# Editing a minibinder against a RES domain protein

The target is a RES domain-containing protein from Geobacteraceae, possibly a single domain of it. Its site spans helices, loops and strands, mixing hydrophobic patches with charged side chains.

Target sequence: MEEYCFCAFSAHATNPSRWSDGSFRIWQGAQAVATAIHEALHHAARIFVSRYGAKALDDWEEERTLVSAECTALLVDVTGLSSRYGWLVEEDHSRCQELGRFIRDRHQPGVLYDSARHTGGVCAAIFHRDALGSPKMAESVTFTISGGTLIATDASGKEVASRPTP

Starting minibinder, 80 residues: MEEALEKLRDDFLKEIDKLIEEDPDFLEKEDKLNEIFDDFEENLKKLAEENGEDEESLFDKIRKIGKKLEFYVAADDGSV

Computed backbone of the complex, before any changes:
């Protein structure tokens, strides 16, 4: 139980993401459930399309589990800066990855930043397991596609997010 | 010692906030960021010596001195 939230820190290999070029592991989450779902819905669809092509989305179904964690670390706060620094929310992550490595190498716990996928949403990238605790599992969400629109539904079948196809 | 650590961390974050506000290209001009981080690390070393602790012990502590926030992720199996 206590280890499942942080298993991403235990493996030696990781995929590149907004704040890591893959040379170190990070945990990325959001301050609100809706933001977390928008981020995951976008990301899952892009990975699926890159592997199987856009036509395969017609039958797309994936499941995610909502997990929460508590963070007591003071984070470097770059929220509200995306209009000044457009690269904070761009598809090219290279500058975010450079900043992430710089901050991590200087022993800082993480960064707080604007969501690229949910306007007004706030996300965190955490560089050290010790900054996170009290993991909790919550309900599942299911990702599907309907009429060219990506859909997330909760366990009761209610639509809780939608996004255009990438 | 925790109060001193919190003040050091708070002062560091305030310097970062000032740099962000005053220099729109701060990430491309790493010299100023390095100065702020070097000052923080030097002061942390001094605090560790004054309290008979190693520096890594204080880094562990700064990861737990902030206000508690809750974060969410929609995780794939084993991906969190």
């Amino acid at each position: 139980m206590e280890e499942y939230c942080f298993c991403a820190f235990s493996a030696h290999a990781t995929n590149p993401s907004r704040w890591s070029d893959g040379s170190f592991r990070i945990w990325q989450g959001a301050q609100a459930v809706a933001t977390a779902i928008h981020e995951a819905l976008h990301h899952a669809a892009r990975i699926f399309v890159s592997r199987y092509g856009a036509k395969a989305l017609d039958d797309w179904e994936e499941e995610r589990t909502l997990v929460s964690a508590e963070c007591t670390a003071l984070l470097v706060d770059v929220t509200g800066l995306s209009s000044r620094y457009g690269w904070l929310v761009e598809e090219d992550h290279s500058r975010c990855q450079e900043l992430g490595r710089f901050i991590r190498d200087r022993h800082q716990p993480g960064v707080l930043y604007d969501s690229a996928r949910h306007t007004g949403g706030v996300c965190a990238a955490i560089f050290h397991r010790d900054a996170l605790g009290s993991p909790k599992m919550a309900e599942s969400v299911t990702f599907t596609i309907s009429g060219g629109t990506l859909i997330a539904t909760d366990a009761s079948g209610k639509e809780v997010a939608s996004r255009p196809t990438p | 010692m925790e109060e001193a650590l919190e003040k050091l961390r708070d002062d560091f974050l305030k310097e970062i906030d000032k740099l962000i506000e005053e220099d729109p290209d701060f990430l491309e001009k790493e010299d100023k960021l390095n100065e702020i981080f070097d000052d923080f690390e030097e002061n942390l070393k001094k605090l560790a010596e004054e309290n008979g602790e190693d520096e890594e012990s204080l880094f562990d502590k700064i990861r737990k001195i902030g206000k508690k926030l809750e974060f969410y992720v929609a995780a794939d199996d084993g991906s969190v």

The binder's three helices lie against the target around L74, F102 and H107, while its strand pairs with the target backbone from T65 to C71. All structures and outcomes here are computed predictions about the interface, not measurements.

Each round edits the working design, the best so far, and only improvements carry forward. Below, residues belong to the binder unless marked as the target's.

## Round 1: F37Q, E41Q, F59Y

Problem: True or false: these edits would cost the binder some binding.

Solution: True, predicted binding is lost. In helix 2, F37 rests against target F102, R106 and Q108, whereas glutamine reaches only R106. E41Q removes a salt bridge to that arginine, and Y59 in helix 3 only grazes target H107. Any of these losses could contribute.

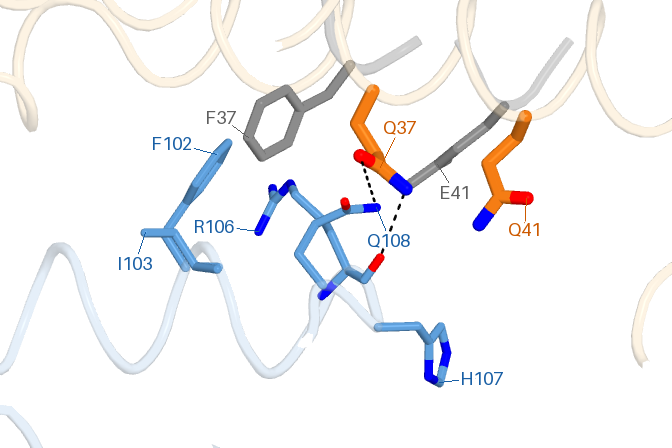
F37Q and E41Q near target F102, R106 and Q108, with old side chains gray, new ones orange and target residues blue. Each close-up shows one of several predicted models, with close polar atoms joined by dashes; some don't hold up in repeat predictions, and the text doesn't count them.

## Round 2: I20V, F37Y, F71D

Problem: Do these edits hurt binding?

Solution: Yes, predicted binding falls sharply, and the binder cannot be placed reliably. Beforehand, I20 touches target L81, F37 meets target F102, and the strand's F71 nestles among target W27, L112 and A124. Burying aspartate in that hydrophobic pocket is probably costly, though its effect is not isolated.

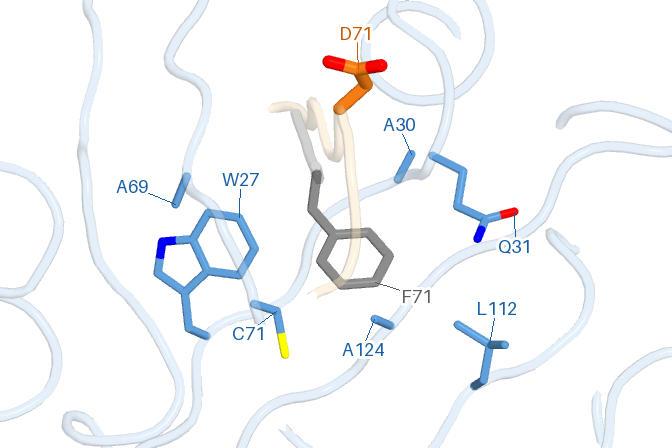
F71D, laid onto the earlier design's pose, near target W27, L112 and A124.

## Round 3: G66A, D76E

Problem: Is this variant worse at binding than the working design?

Solution: Yes, it is predicted to be worse. Before the strand, G66A trades a backbone hydrogen bond with target T72 for contact with target A73, perhaps because this loop needs glycine's flexibility. After the strand, E76 still touches target R64 but approaches the like-charged target E62.

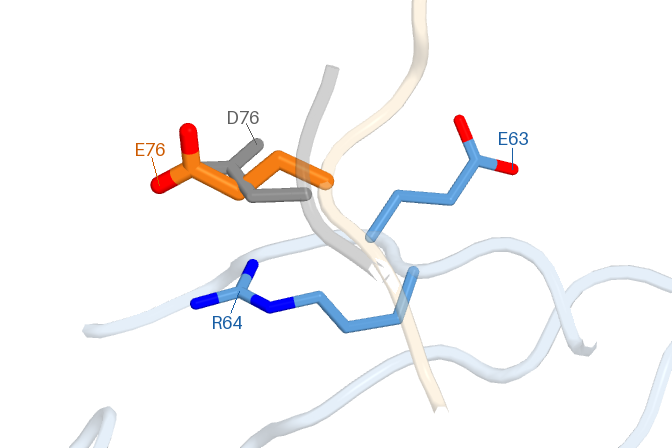
D76E beside target E63 and R64.

## Round 4: F37Q, F40I, K64N

Problem: True or false: this combination would weaken binding.

Solution: True, the predicted loss is large, and the variant's position is too uncertain to read new contacts. Originally, F40 only brushes target Q108, and K64 target T72 and D130. Losing the better-engaged F37 ring is a plausible cause, possibly compounded by the other edits.

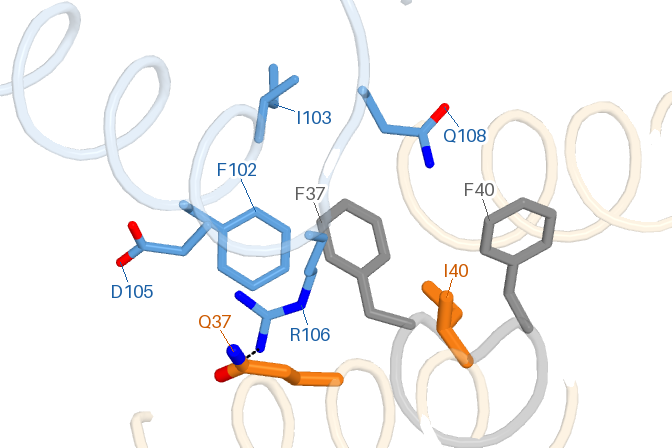
F37Q and F40I near target F102, R106 and Q108.

## Round 5: D10L, K64D, K67R

Problem: Does this trio hurt binding?

Solution: No, predicted binding is essentially unchanged. L10 in helix 1 adds hydrophobic contact with target L74, while D64 and R67 remain marginal near target T72. Nearby gains and losses may offset each other.

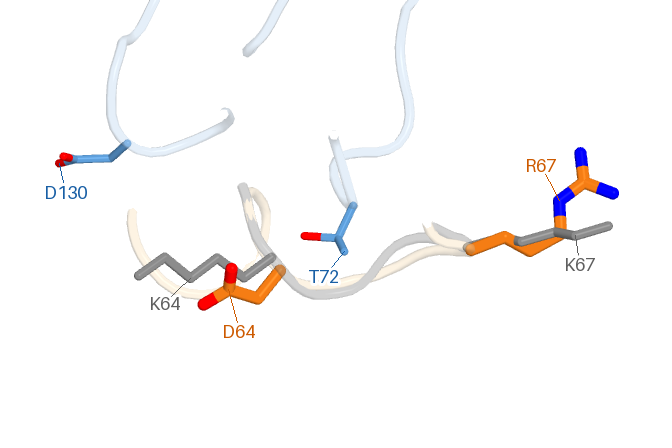
K64D and K67R near target T72 and D130.

## Round 6: R63Q, F71L

Problem: Does this variant bind worse than the working design?

Solution: No, the predictions are comparable. In helix 3, R63Q gives up a salt bridge to target D130 but gains a hydrogen bond to the backbone of target L74. L71 keeps the strand pairing and still touches target W27 and A124, suggesting that the pocket accepts another hydrophobic side chain.

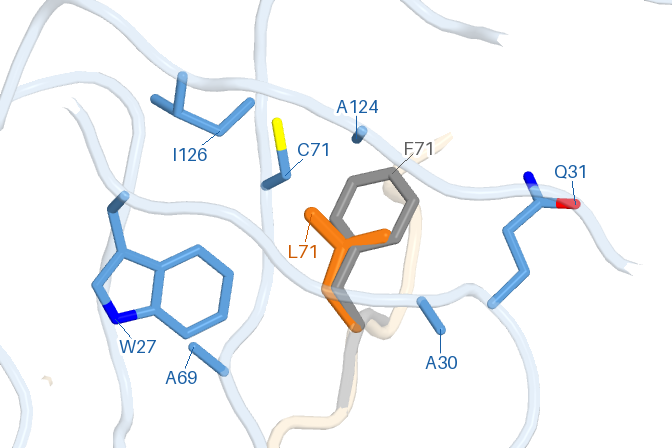
F71L among target W27, A124 and I126.

## Round 7: L69Q, A74D

Problem: True or false: these strand edits would cost some binding.

Solution: False; predicted binding improves, and both edits carry forward. Position 69 keeps its backbone hydrogen bond to target C71. Where A74 simply touches target R64, aspartate adds a salt bridge and reaches target A40. That charge pairing is the likelier explanation, though neither edit is tested alone.

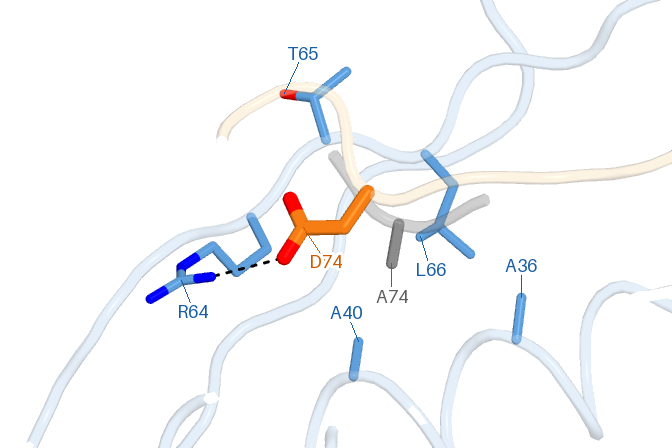
A74D beside target A40 and R64.

## Round 8: D38E, K68M, A75R

Problem: Do these edits impair binding?

Solution: Yes, they hurt predicted binding. M68 adds contact with target E70, and R75 with target Y4 and M137. However, the longer E38 loses its salt bridge to target R106, as does E41, and D76 lets go of target R64. The broken charge pairs appear to outweigh the added packing.

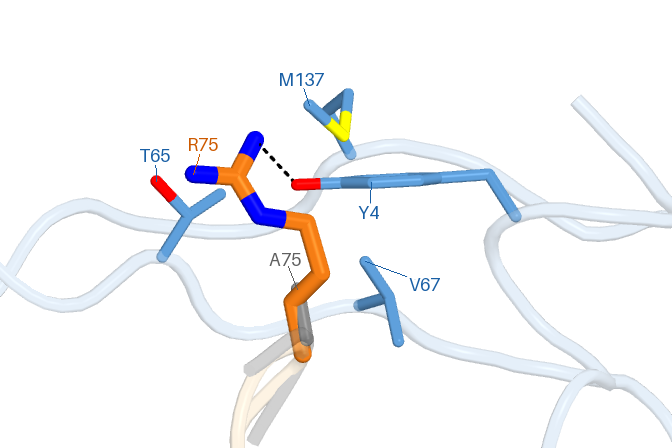
A75R near target Y4, T65, V67 and M137.

## Round 9: E28Q, E41D

Problem: Is this variant a poorer binder than the working design?

Solution: Yes, it is modelled as poorer. In the loop after helix 1, neutral Q28 loses the salt bridge to target R95. D41 keeps its charge but hardly reaches target R106. Both charge and length seem to matter.

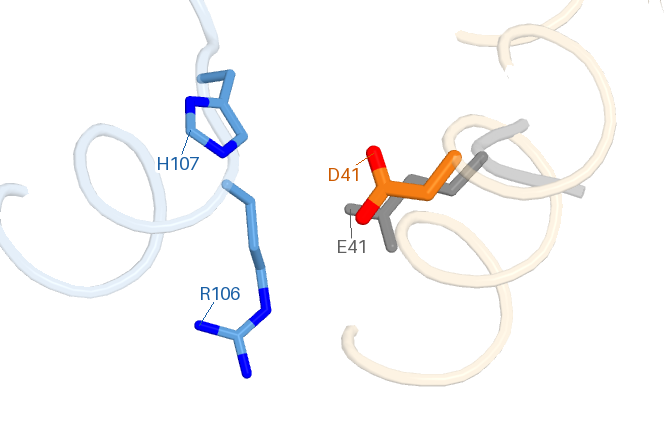
E41D near target R106 and H107.

## Round 10: P24M, F26I, F37D

Problem: True or false: these edits would reduce binding.

Solution: True, predicted binding drops steeply. The loop edits remove P24's contacts with target R84 and Y85, and F26's light touch on the latter. D37 forms a salt bridge with target R106 but leaves target F102 and Q108, while D38 loses its own bridge. A new charge pair may be poor compensation for aromatic packing.

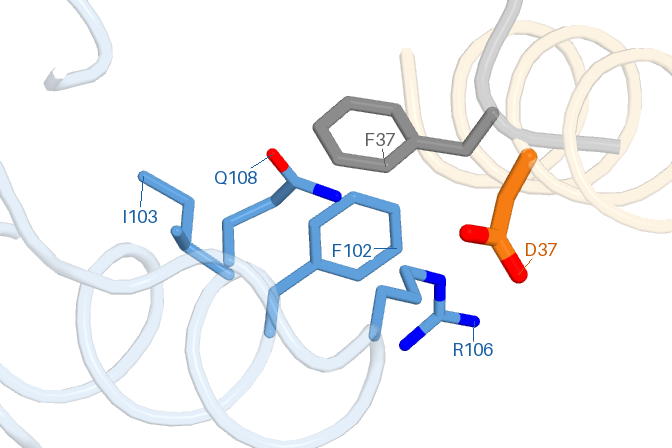
F37D near target F102, R106 and Q108.

## Round 11: D17R, F59Y, E70K

Problem: Does this combination hurt binding?

Solution: No, it greatly helps predicted binding, and all three edits carry forward. In helix 1, D17 has no lasting contact, whereas the long, positive arginine pairs with target D77, hydrogen-bonds to the backbone of target D77 and T79, and lies against target L81. Y59 still meets target H107, and K70 touches target S68 without the former hydrogen bond. R17 looks the likeliest contributor, but is not isolated.

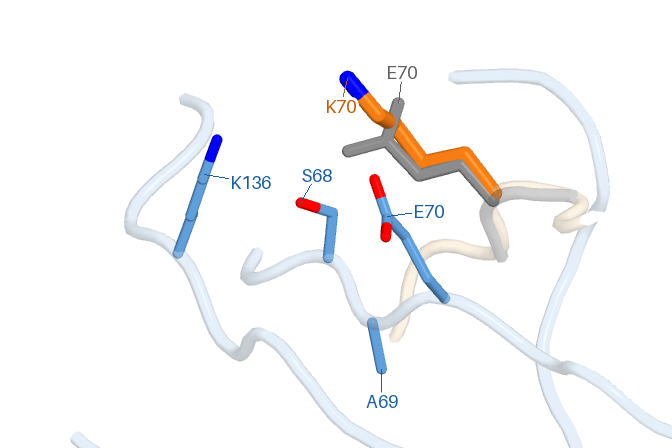
E70K near target S68, E70 and K136.

## Round 12: E28D, Y72I

Problem: Is this variant worse at binding than the working design?

Solution: No, they are predicted to be comparable. The shorter D28 preserves the salt bridge to target R95. On the strand, I72 keeps the backbone bond to target A30 and exchanges target Q31 and A138 for A36 and L66, apparently an even trade.

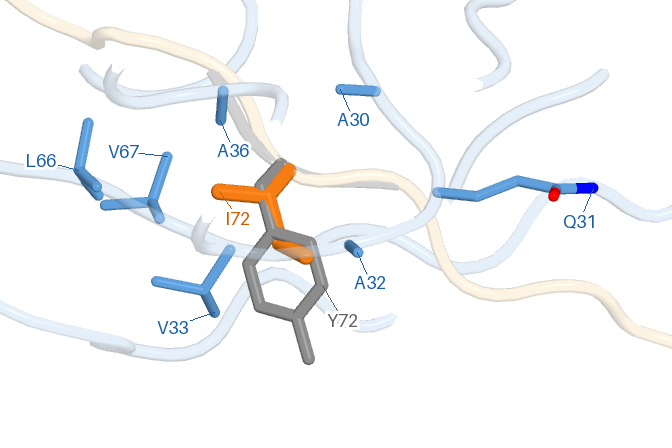
Y72I near target A30, A36 and L66.

## Round 13: R9Q, Y72I, S79L

Problem: True or false: this trio would sacrifice some binding.

Solution: False; predicted binding is retained. In helix 1, Q9 keeps the hydrogen bond to target Q108 and touches target L74 instead of bonding to its backbone. I72 repeats its trade. In the tail, S79L loses a hydrogen bond to the backbone of target Q28, which seems dispensable here.

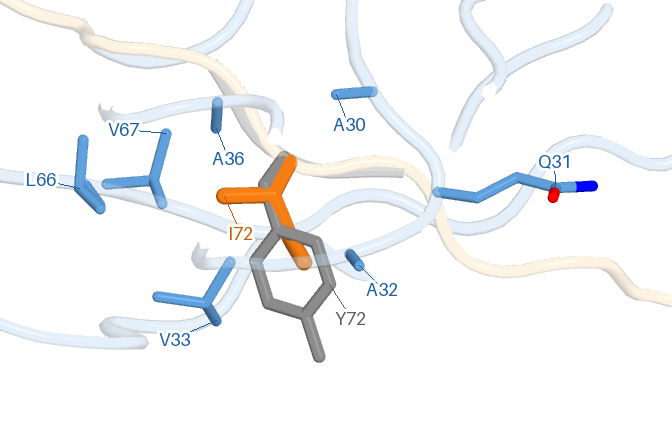
Y72I beside target A32, V33 and L66.

## Round 14: I20E, I65V

Problem: Does this pair harm binding?

Solution: Yes, predicted binding suffers badly. Loop position 65 only skims target T72 with either side chain. In helix 1, E20 still meets target L81, but R17 no longer does, and F26 loses target W87. Placing a charge against this hydrophobic patch may unsettle its neighbours.

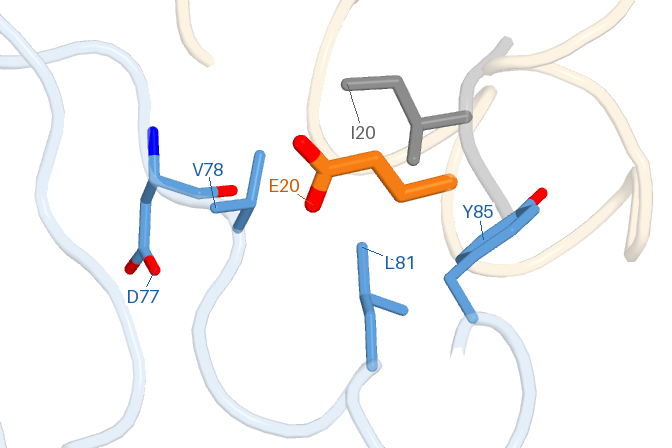
I20E near target L81 and Y85.

## Round 15: N34E, Y72I

Problem: Does this variant bind less well than the working design?

Solution: No, computed binding is similar. In helix 2, E34 stays against target F102 but lacks asparagine's hydrogen bond to target R106. I72 again reaches target A36 and L66. D76 swaps its salt bridge to target R64 for hydrogen bonds, which may compensate.

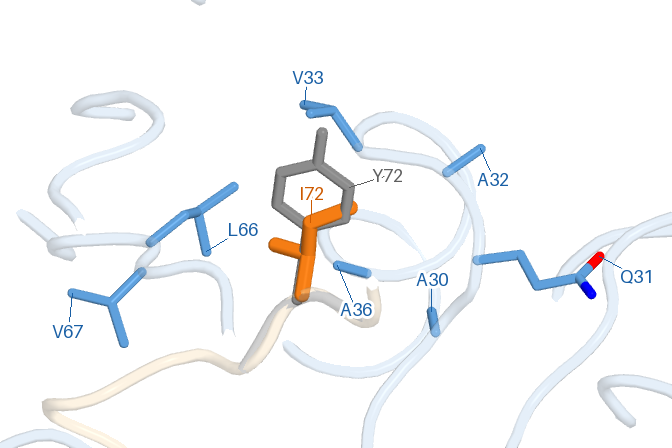
Y72I near target V33, A36 and L66.

## Round 16: D76E, D77Y

Problem: True or false: these tail edits would cost some binding.

Solution: False; binding is expected to hold. E76 preserves the salt bridge to target R64. Y77 turns glancing contacts into packing against target H43, I47 and R64, without evident benefit. Tolerance of D76E here hints that G66A is the liability in round 3, although the backgrounds differ.

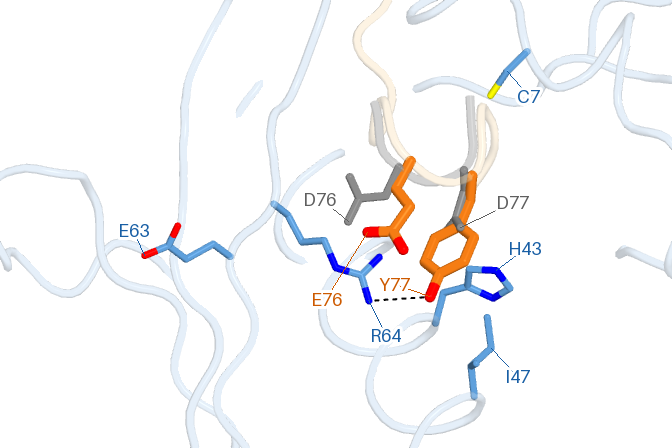
D76E and D77Y near target H43, I47 and R64.

## Round 17: F40T, E41Q, Y72V

Problem: Do these edits hurt binding?

Solution: Yes, predicted binding is far weaker. T40 loses a faint contact with target Q108, and the salt bridges from positions 38 and 41 to target R106 vanish. V72 gains target A36 and L66 but drops target Q31, A32, S68 and A138. Both the helix and the strand may contribute.

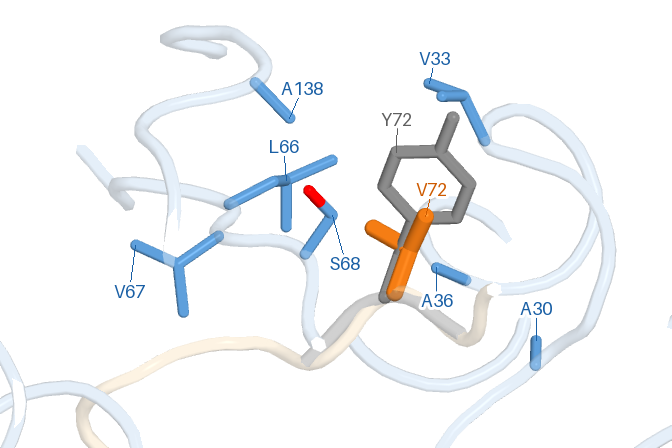
Y72V near target V33, A36, L66 and A138.

## Round 18: R9Q, E28D, N34E

Problem: Is this variant worse at binding than the working design?

Solution: No, it is predicted to be better, and all three edits are kept. Q9 retains arginine's hydrogen bonds to target Q108 and the L74 backbone, while its packing shifts from target P109 to L74. L13 gains target L75. D28 still pairs with target R95, and E34 keeps target F102 but loses the bond to target R106. Each edit has appeared alongside Y72I without a gain, and the contacts do not clearly explain the difference.

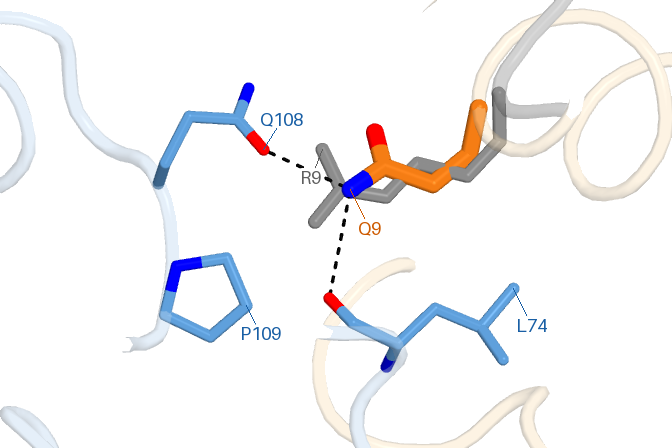
R9Q near target L74, Q108 and P109.

## The final design

The best design carries R9Q, D17R, E28D, N34E, F59Y, L69Q, E70K and A74D. It is predicted to bind far better than the start, with a confidently modelled interface.

Final sequence: MEEALEKLQDDFLKEIRKLIEEDPDFLDKEDKLEEIFDDFEENLKKLAEENGEDEESLYDKIRKIGKKQKFYVDADDGSV

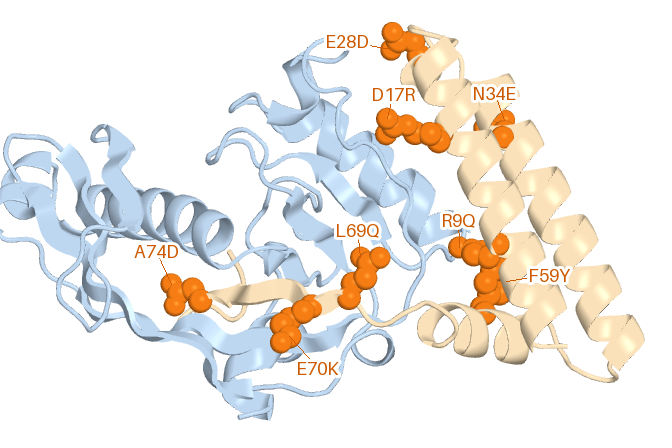
The final complex, with the target pale blue, the binder pale orange and side chains that differ from the start as orange spheres.

## What this target wants

Because edits come in groups, preferences at single positions are inferences. Along the strand, the predictions favor intact backbone pairing, phenylalanine or leucine at 71 by target W27, and tyrosine or isoleucine at 72. On the helices, they favor hydrophobic I20 against target L81 and aromatic F37 against target F102.

Around these anchors, they favor complementary charges of suitable reach: R17 for target D77, either acid at 28 for target R95, D38 and E41 for target R106, and acids at 74 and 76 for target R64. Position 9 suits a side chain that hydrogen-bonds to target Q108.

The predictions disfavor variants that put acids at 20 or 71, replace F37 or G66, or break the salt bridges to target R106. Extra peripheral packing brings no evident reward.